Replacing side chains on a minibinder for ciliogenesis and planar polarity effector 2

The target was ciliogenesis and planar polarity effector 2, or possibly one domain of it: MSAPVTSLVSPGALISPEWYKTPEGREYLAGILRRNRRRIFGLLERPSLSPQQDPEMVSYKIYLAGKSGVGKTATVAKLAGIEVPPTHQETPGIQTTVLYWPAKLVQREKVIMFKLHFWDAGEQALKKFDHILPACKDKVDAVLFLFSFTDRSSFEDLPHLMSRVVESSESILRLVVGTKYDQTLHNEVPTRDIREFEHRWKVPVLMIRNVDGPRTPDGKALDGRAGIMEVAQFLNSICEHLWRHDQIAAGIYRPPDYTGEPKISFI

The starting binder, and the first lead, was 78 residues long: EERDFDFFFTFYFKNGFSASDLQEFIKFLPKHVDSFYFYPDVDDNGHFFFYFHVHPRGDPEDEKKFIEKILKFLKRLQ

Folding the sequences together gives this model.
Amino acid sequence: MSAPVTSLVSPGALISPEWYKTPEGREYLAGILRRNRRRIFGLLERPSLSPQQDPEMVSYKIYLAGKSGVGKTATVAKLAGIEVPPTHQETPGIQTTVLYWPAKLVQREKVIMFKLHFWDAGEQALKKFDHILPACKDKVDAVLFLFSFTDRSSFEDLPHLMSRVVESSESILRLVVGTKYDQTLHNEVPTRDIREFEHRWKVPVLMIRNVDGPRTPDGKALDGRAGIMEVAQFLNSICEHLWRHDQIAAGIYRPPDYTGEPKISFI
Amino acid sequence: EERDFDFFFTFYFKNGFSASDLQEFIKFLPKHVDSFYFYPDVDDNGHFFFYFHVHPRGDPEDEKKFIEKILKFLKRLQ
């Protein structure tokens, strides 16, 4: 389904949608892949950038919400370029993963290195230890509410899940992510229902195929470059929503800035 | 140095581990590491313990300081 229809922000309004394919974008991604000790995925920690690359770094904390089995851990593994576990095993506590994603701002011609901290907590651990959820939400910038296209009830439970995790008074970016998206006959959530949900709840719905990415020709490892291409648009969308939300919060309700007269903050 | 080095810790608390201590530790970890696993549980005797596994940022000078910071923080909570 098209991201432009599902978003409060038009795709490419803030972040260039194809910059990662340009020579400049490819050089940033090559630097990430070159120094990655895991070799498998260049989106992981500690990018190796050349001296002439000097991107601004911004960090965002992202919490994944969803019942056991919807694909929270698999989604993070897909984004990180780690092999997706072949069978679901519930996370026994909290797992965090950091990803780096370079993106170029449309208006400023400036590269931003997004440092995305994904937090995944197991459903049983959340029930057993009441105070894990508040700690996971502490200073969180966005919550990803996951449902599975192969499990209709996970989609229908989204409004309840959203009300439990984010209070209406909180200024936290909410995004919905449909997992296990593929072109099989197992899809239980038609496109019309997605469009209706987005309209009613004013929350973007993104989609991800949270299965292993392409492998090297010998089949022994995940191909980091090909894997990046499979997740690039998803990461661009996440980063665009984060950046827009952050810009609105900073520009719309700031008191007069300390450089003197208030600036007009309409964007 | 670009060493990928994992640290594994298990801590047991005979006198309990308050909800605020739990939250405080979970908020402390991301200030010093990029990725971690934190698996809390209660043993058969009712004693709280947790296992955690961290991926340090790979700065060799900071690895020793990182371990010292973790231990100091946990000693304060005991």
């Amino acid at each position: 389904m098209s991201a432009p229809v599902t978003s409060l922000v038009s795709p490419g309004a803030l972040i260039s949608p194809e910059w990662y394919k340009t020579p400049e974008g490819r050089e940033y991604l090559a630097g990430i892949l070159r120094r990655n000790r895991r070799r498998i995925f260049g989106l992981l920690e500690r990018p190796s950038l050349s001296p002439q690359q000097d991107p601004e770094m911004v960090s965002y904390k992202i919490y994944l919400a969803g019942k056991s089995g919807v694909g929270k851990t698999a989604t993070v593994a897909k984004l990180a370029g780690i092999e997706v576990p072949p069978t679901h095993q519930e996370t026994p506590g909290i797992q965090t993963t950091v990803l780096y994603w370079p993106a170029k701002l449309v208006q400023r011609e400036k590269v931003i290195m997004f440092k995305l901290h994904f937090w995944d907590a197991g459903e049983q651990a959340l029930k057993k230890f009441d105070h894990i959820l508040p700690a996971c939400k502490d200073k969180v910038d966005a919550v990803l509410f996951l449902f599975s296209f192969t499990d209709r009830s996970s989609f229908e439970d989204l409004p309840h899940l959203m009300s439990r995790v984010v209070e209406s008074s909180e200024s936290i970016l909410r995004l919905v992510v449909g997992t296990k998206y593929d072109q099989t006959l197992h899809n239980e959530v038609p496109t019309r229902d997605i469009r209706e949900f987005e309209h009613r709840w004013k929350v973007p719905v993104l989609m991800i195929r949270n299965v292993d990415g392409p492998r090297t020709p010998d089949g022994k490892a995940l191909d980091g470059r090909a894997g990046i291409m499979e997740v690039a648009q998803f990461l661009n969308s996440i980063c665009e929503h984060l950046w827009r939300h952050d810009q609105i919060a900073a520009g719309i309700y700031r008191p007069p800035d300390y450089t003197g007269e208030p600036k007009i903050s309409f964007i | 140095e670009e060493r990928d080095f994992d640290f594994f810790f298990t801590f047991y608390f005979k006198n309990g581990f308050s909800a605020s201590d739990l939250q405080e530790f979970i908020k402390f970890l991301p200030k010093h590491v990029d990725s971690f696993y934190f698996y809390p549980d209660v043993d058969d005797n009712g004693h709280f313990f947790f296992y955690f596994h961290v991926h340090p940022r790979g700065d060799p000078e900071d690895e020793k300081k990182f371990i010292e910071k973790i231990l100091k923080f946990l000693k304060r909570l005991q």

The site included a target strand from Ile94 to Val98, nearby Lys115 and Trp119, and a partly helical stretch from Lys128 to Asp138. The binder faced it mainly with its first helix and second strand. All structures and effects on binding here were a prediction model's estimates, and none was measured.

The first variant was Arg57Asp, in a binder loop. Arg57 had made a backbone hydrogen bond to target Arg46 and sat near the like charge of target Lys115. Computed binding was essentially unchanged, and the lead stayed. Asp57 found no lasting partner, so any relief from repulsion may have been offset by the lost bond.

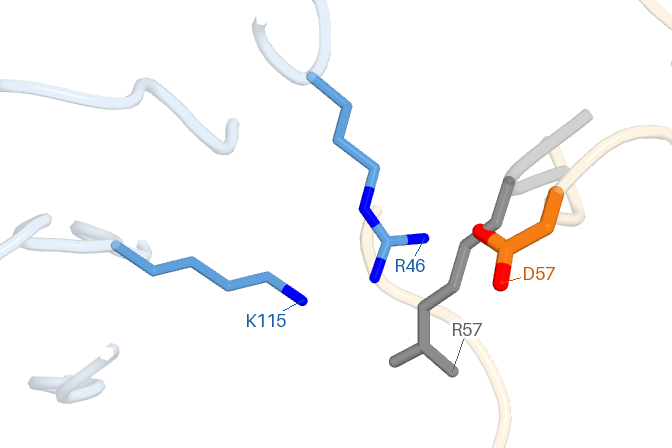
Arg57Asp near target Arg46 and Lys115, with the old side chain gray, the new one orange and target residues blue, as in all the close-ups. The close-ups each come from a single predicted structure, whose polar contacts are dashed; only those that persist from model to model count as bonds in the text.

Next came Lys27Arg and Phe38Lys. On the binder's helix, Lys27 had formed a salt bridge with target Asp138, while Phe38 had paired its backbone with target Ile94. The calculation strongly disfavored the variant and could not place it reliably. Arginine preserved the positive charge, so putting lysine beside the nonpolar Ile94 seemed the likelier cause.

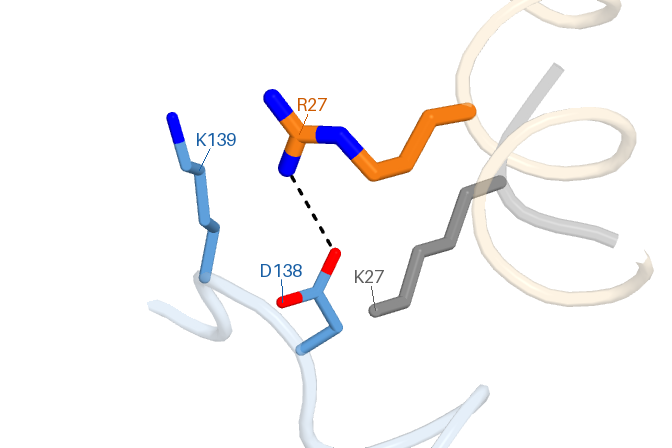
Lys27Arg with target Asp138 and Lys139.

Tyr39Gln and Asp41Arg both lay in the binder's second strand. Tyr39 had touched target Pro92, Gly93 and Gln95, hydrogen bonding to the last, and Asp41 had formed a salt bridge with target Lys128. Computed binding went down. Gln39 kept only Pro92, and Arg41 just grazed target Phe129. Reversing the charge near Lys128 was a plausible cost, though the pair was not separated.

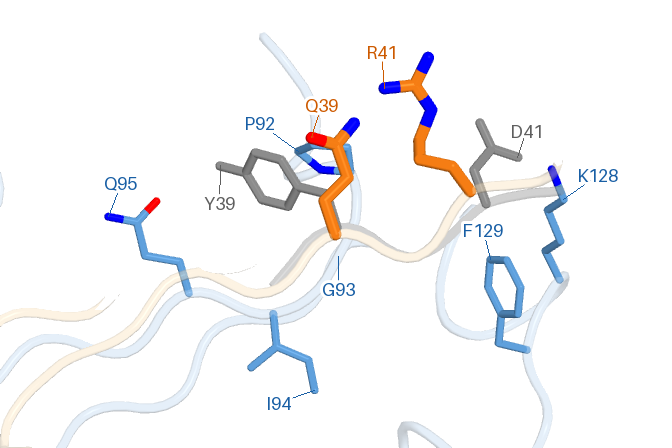
Tyr39Gln and Asp41Arg with target Pro92 to Gln95, Lys128 and Phe129.

Another variant combined Asp4Tyr and Ser35Arg. The binder's Asp4 had made a salt bridge with target Arg37, and Ser35 a hydrogen bond to the backbone of target Val98. This was disfavored by the calculation. Tyr4 rested against target Ile40, while Arg35 only brushed target Ile82, Thr96 and Thr97. Two polar links had gone, apparently for little in return.

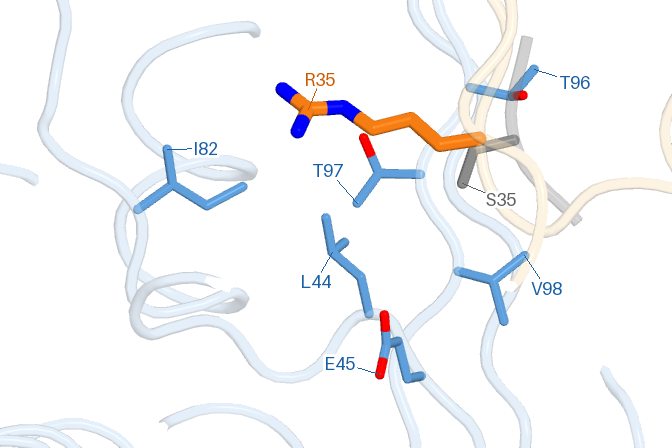
Ser35Arg among target residues including Ile82, Thr96, Thr97 and Val98.

Ile26Tyr and Phe36Leu changed two binder residues that had both leaned on target Ile94 and Trp119. Ile26 had also touched target Ala135, and Phe36 had hydrogen bonded through its backbone to target Thr96. Computed binding fell steeply, and no dependable complex emerged. Enlarging one side chain while shrinking the other may have spoiled a close hydrophobic fit.

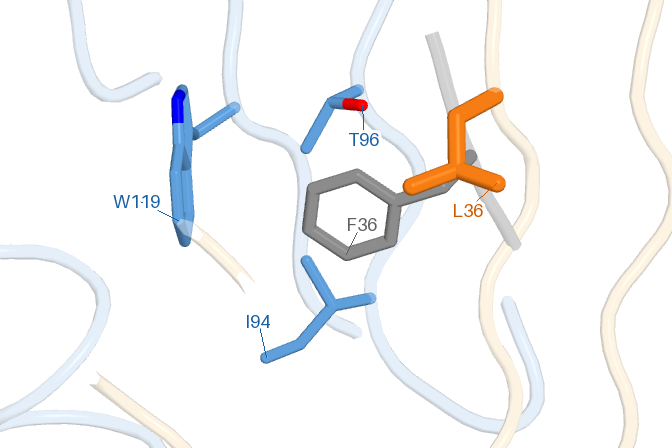
Phe36Leu with target Ile94, Thr96 and Trp119.

Gln23Glu was then paired with Phe38Ser. The binder's Gln23 had lain against target His131 and Ala135, and Phe38 had its backbone link to Ile94. The calculation disfavored the pair. Glu23 gained a hydrogen bond to His131 and Ser38 kept the backbone link, but binder Ser35 lost its hydrogen bond and Asp41 its salt bridge. Removing the ring may have loosened the strand's seating.

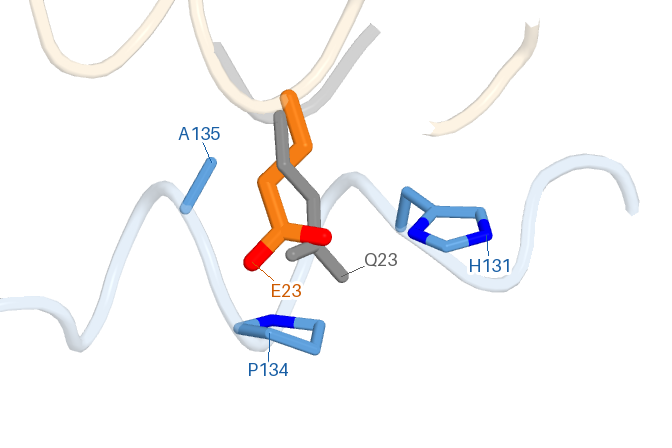
Gln23Glu with target His131, Pro134 and Ala135.

Asp34Lys was made alone, in a binder loop where the aspartate had touched target Val98 and formed a salt bridge with target Lys115. Computed binding dropped, and the binder's position became uncertain. The replacement had presumably turned an attraction into a repulsion between two lysines.

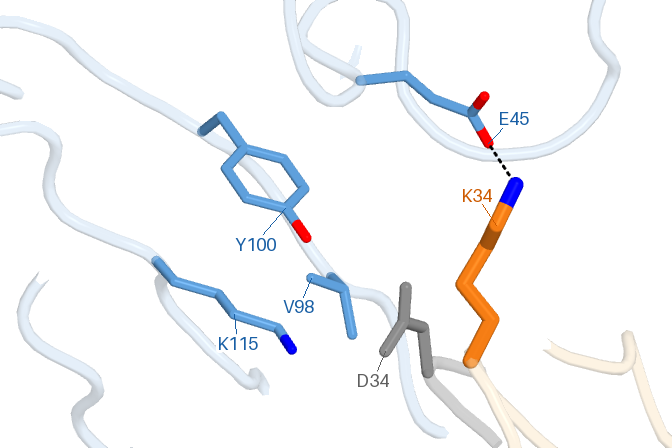
Asp34Lys with target Glu45, Val98, Tyr100 and Lys115.

Asp34Tyr replaced the same partner of Val98 and Lys115 with a neutral ring. The calculation was about indifferent, so the starting design remained the current lead. Tyr34 lay against target Glu45 and Arg46 and paired its backbone with Val98. The salt bridge thus appeared replaceable, provided the new residue was not positive.

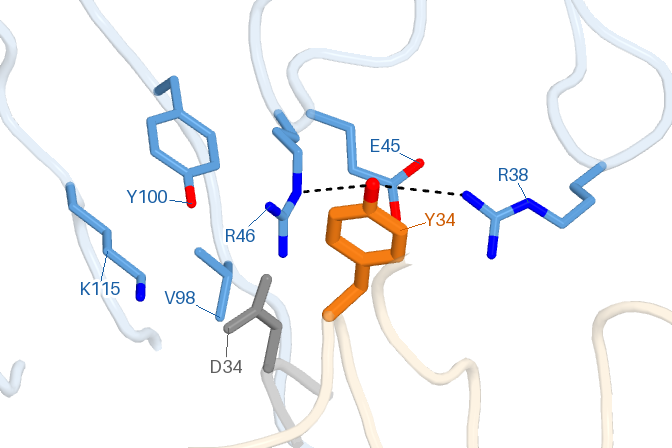
Asp34Tyr among target residues including Glu45, Arg46, Val98 and Lys115.

Leu22Thr altered a position in the binder's helix that had only skimmed target Phe129 and Ile132. Computed binding went up, and this variant became the current lead. Thr22 settled against Ile132, binder Gln23 gained a hydrogen bond to the backbone of target His131, and binder Phe38 reached target Leu133. The shorter side chain probably let the helix sit more snugly.

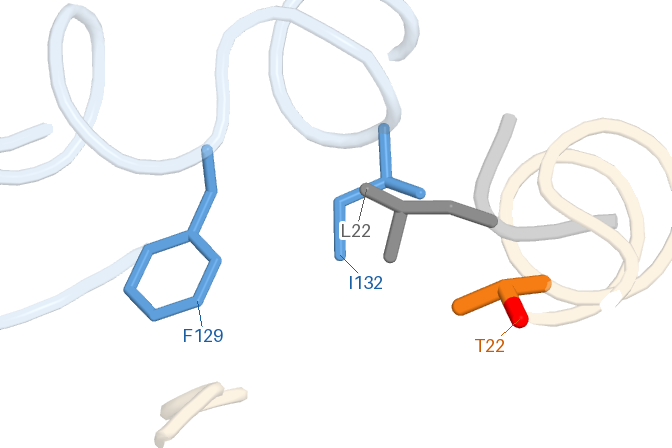
Leu22Thr with target Phe129 and Ile132.

On that background came Gln23Ile and Phe38Tyr. Besides its hydrogen bond, Gln23 had touched target Ile132 and Ala135, while Phe38 had touched Ile94 and Leu133. The calculation favored the pair, and both were carried forward. Ile23 lay against His131 and Ala135. Tyr38 held on to Ile94 and both touched and hydrogen bonded to His131. The added hydroxyl or the more hydrophobic helix face could have been responsible.

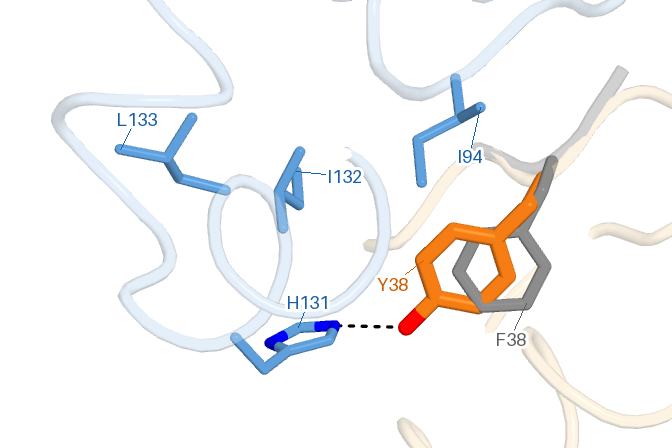
Phe38Tyr with target Ile94, His131, Ile132 and Leu133.

Ile26Met and His55Trp followed. Ile26 had contacted target Ile94, Trp119 and Ala135, and His55, in the binder's third strand, had touched target Phe41. Computed binding declined. Met26 retained only Ala135, and Trp55 lay against target Arg39. Branched isoleucine may have filled the hydrophobic patch better than flexible methionine, although the tryptophan could also have contributed.

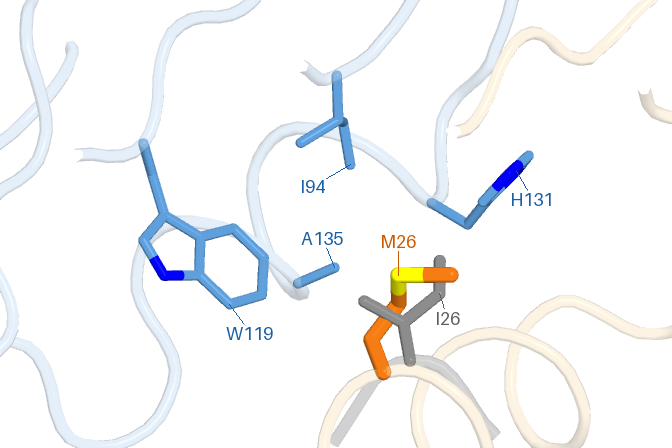
Ile26Met with target Ile94, Trp119, His131 and Ala135.

Asp4Tyr returned, this time with Tyr38Gln. In the current lead, the binder's Asp4 had a salt bridge with target Arg38, and its Tyr38 spanned target Ile94 and His131. The variant was heavily disfavored by the calculation, with no trustworthy placement. An earlier variant containing Tyr4 had still docked, which cast suspicion on the loss of the ring at position 38.

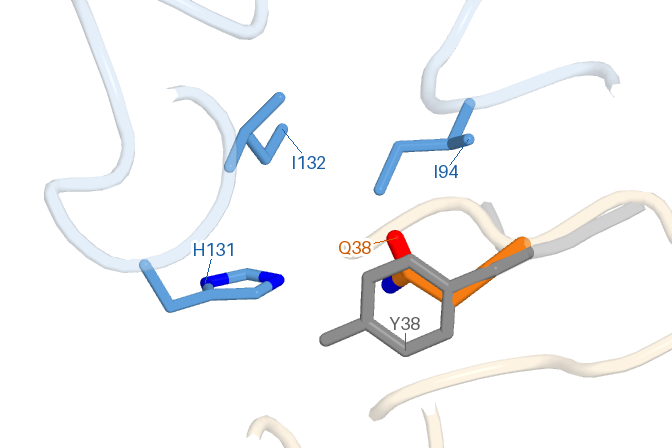
Tyr38Gln with target Ile94, His131 and Ile132.

Phe17Trp was combined with Phe36Lys. Phe17, in a binder loop, had touched target His131, and Phe36 had rested on target Ile94, Thr96 and Trp119. Computed binding went down sharply, and the model could not settle on an arrangement. Burying a charge in that hydrophobic patch was the likely problem, though the bulkier Trp17 was not cleared.

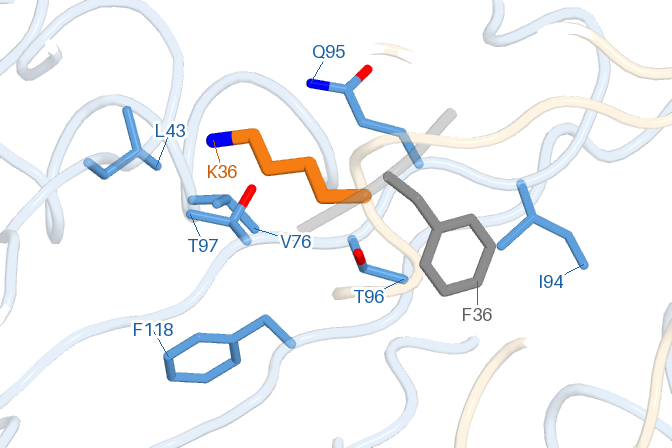
Phe36Lys, overlaid on the current lead's pose, among target residues including Ile94, Gln95, Thr96 and Thr97.

Phe17Tyr was tried with Tyr39Gln. Here the binder's Phe17 had lain against target His131, and Tyr39 against target Pro92 and Gly93. This variant was favored by the calculation and became the current lead. Tyr17 hydrogen bonded to His131, Gln39 kept Pro92, and binder Tyr37 also reached that proline. The new bond may have helped, but neither replacement was tested alone. Gln39 was evidently tolerable, suggesting that Asp41Arg had caused the earlier decline.

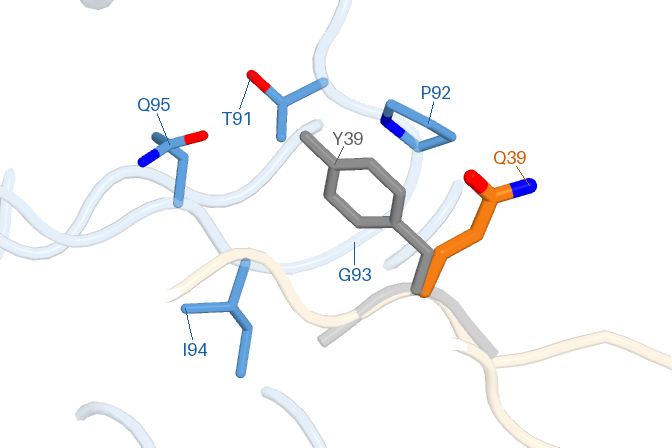
Tyr39Gln with target Thr91 to Gln95.

Tyr38Ile changed only the binder residue that had touched Ile94 and hydrogen bonded to His131. Computed binding went down, and the lead stayed. Ile38 preserved the backbone pairing and side-chain contact with Ile94 but no longer reached His131. A hydrophobic side chain suited to strands was apparently not enough without tyrosine's reach and hydroxyl.

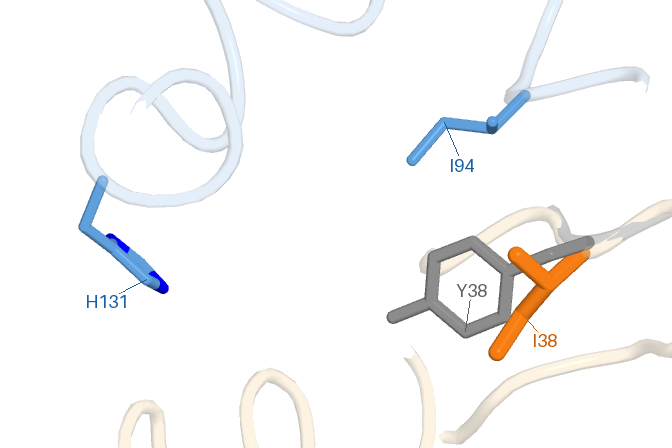
Tyr38Ile with target Ile94 and His131.

The best design overall carried Phe17Tyr, Leu22Thr, Gln23Ile, Phe38Tyr and Tyr39Gln. It had a confidently modelled interface and far better computed binding than the start. Its sequence was: EERDFDFFFTFYFKNGYSASDTIEFIKFLPKHVDSFYYQPDVDDNGHFFFYFHVHPRGDPEDEKKFIEKILKFLKRLQ

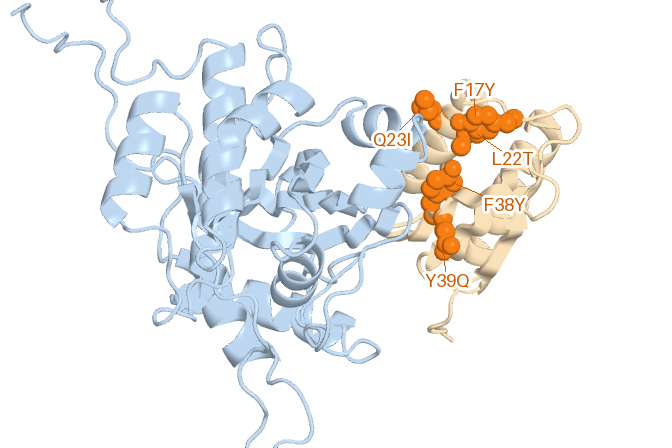
The final complex, with the target pale blue, the binder pale orange and side chains that differ from the start as orange spheres.

The predictions favored a binder strand whose backbone paired with target Ile94 and Thr96, with binder Phe36 and Ile26 covering the hydrophobic patch at target Ile94 and Trp119. Every variant that altered either residue lost ground, though each included another replacement. Around target His131, they favored tyrosines at binder positions 17 and 38 as hydrogen-bond partners, a small threonine at 22 and a nonpolar isoleucine at 23. Of these gains, only the threonine's was isolated. At the edges, binder Lys27 and Asp34 met the opposite charges of target Asp138 and Lys115, although tyrosine served about as well at 34.

The calculations argued against lysine at binder position 34 and against giving up the aromatic ring at 38. Less directly, they also discouraged positive charges at 36 and 41.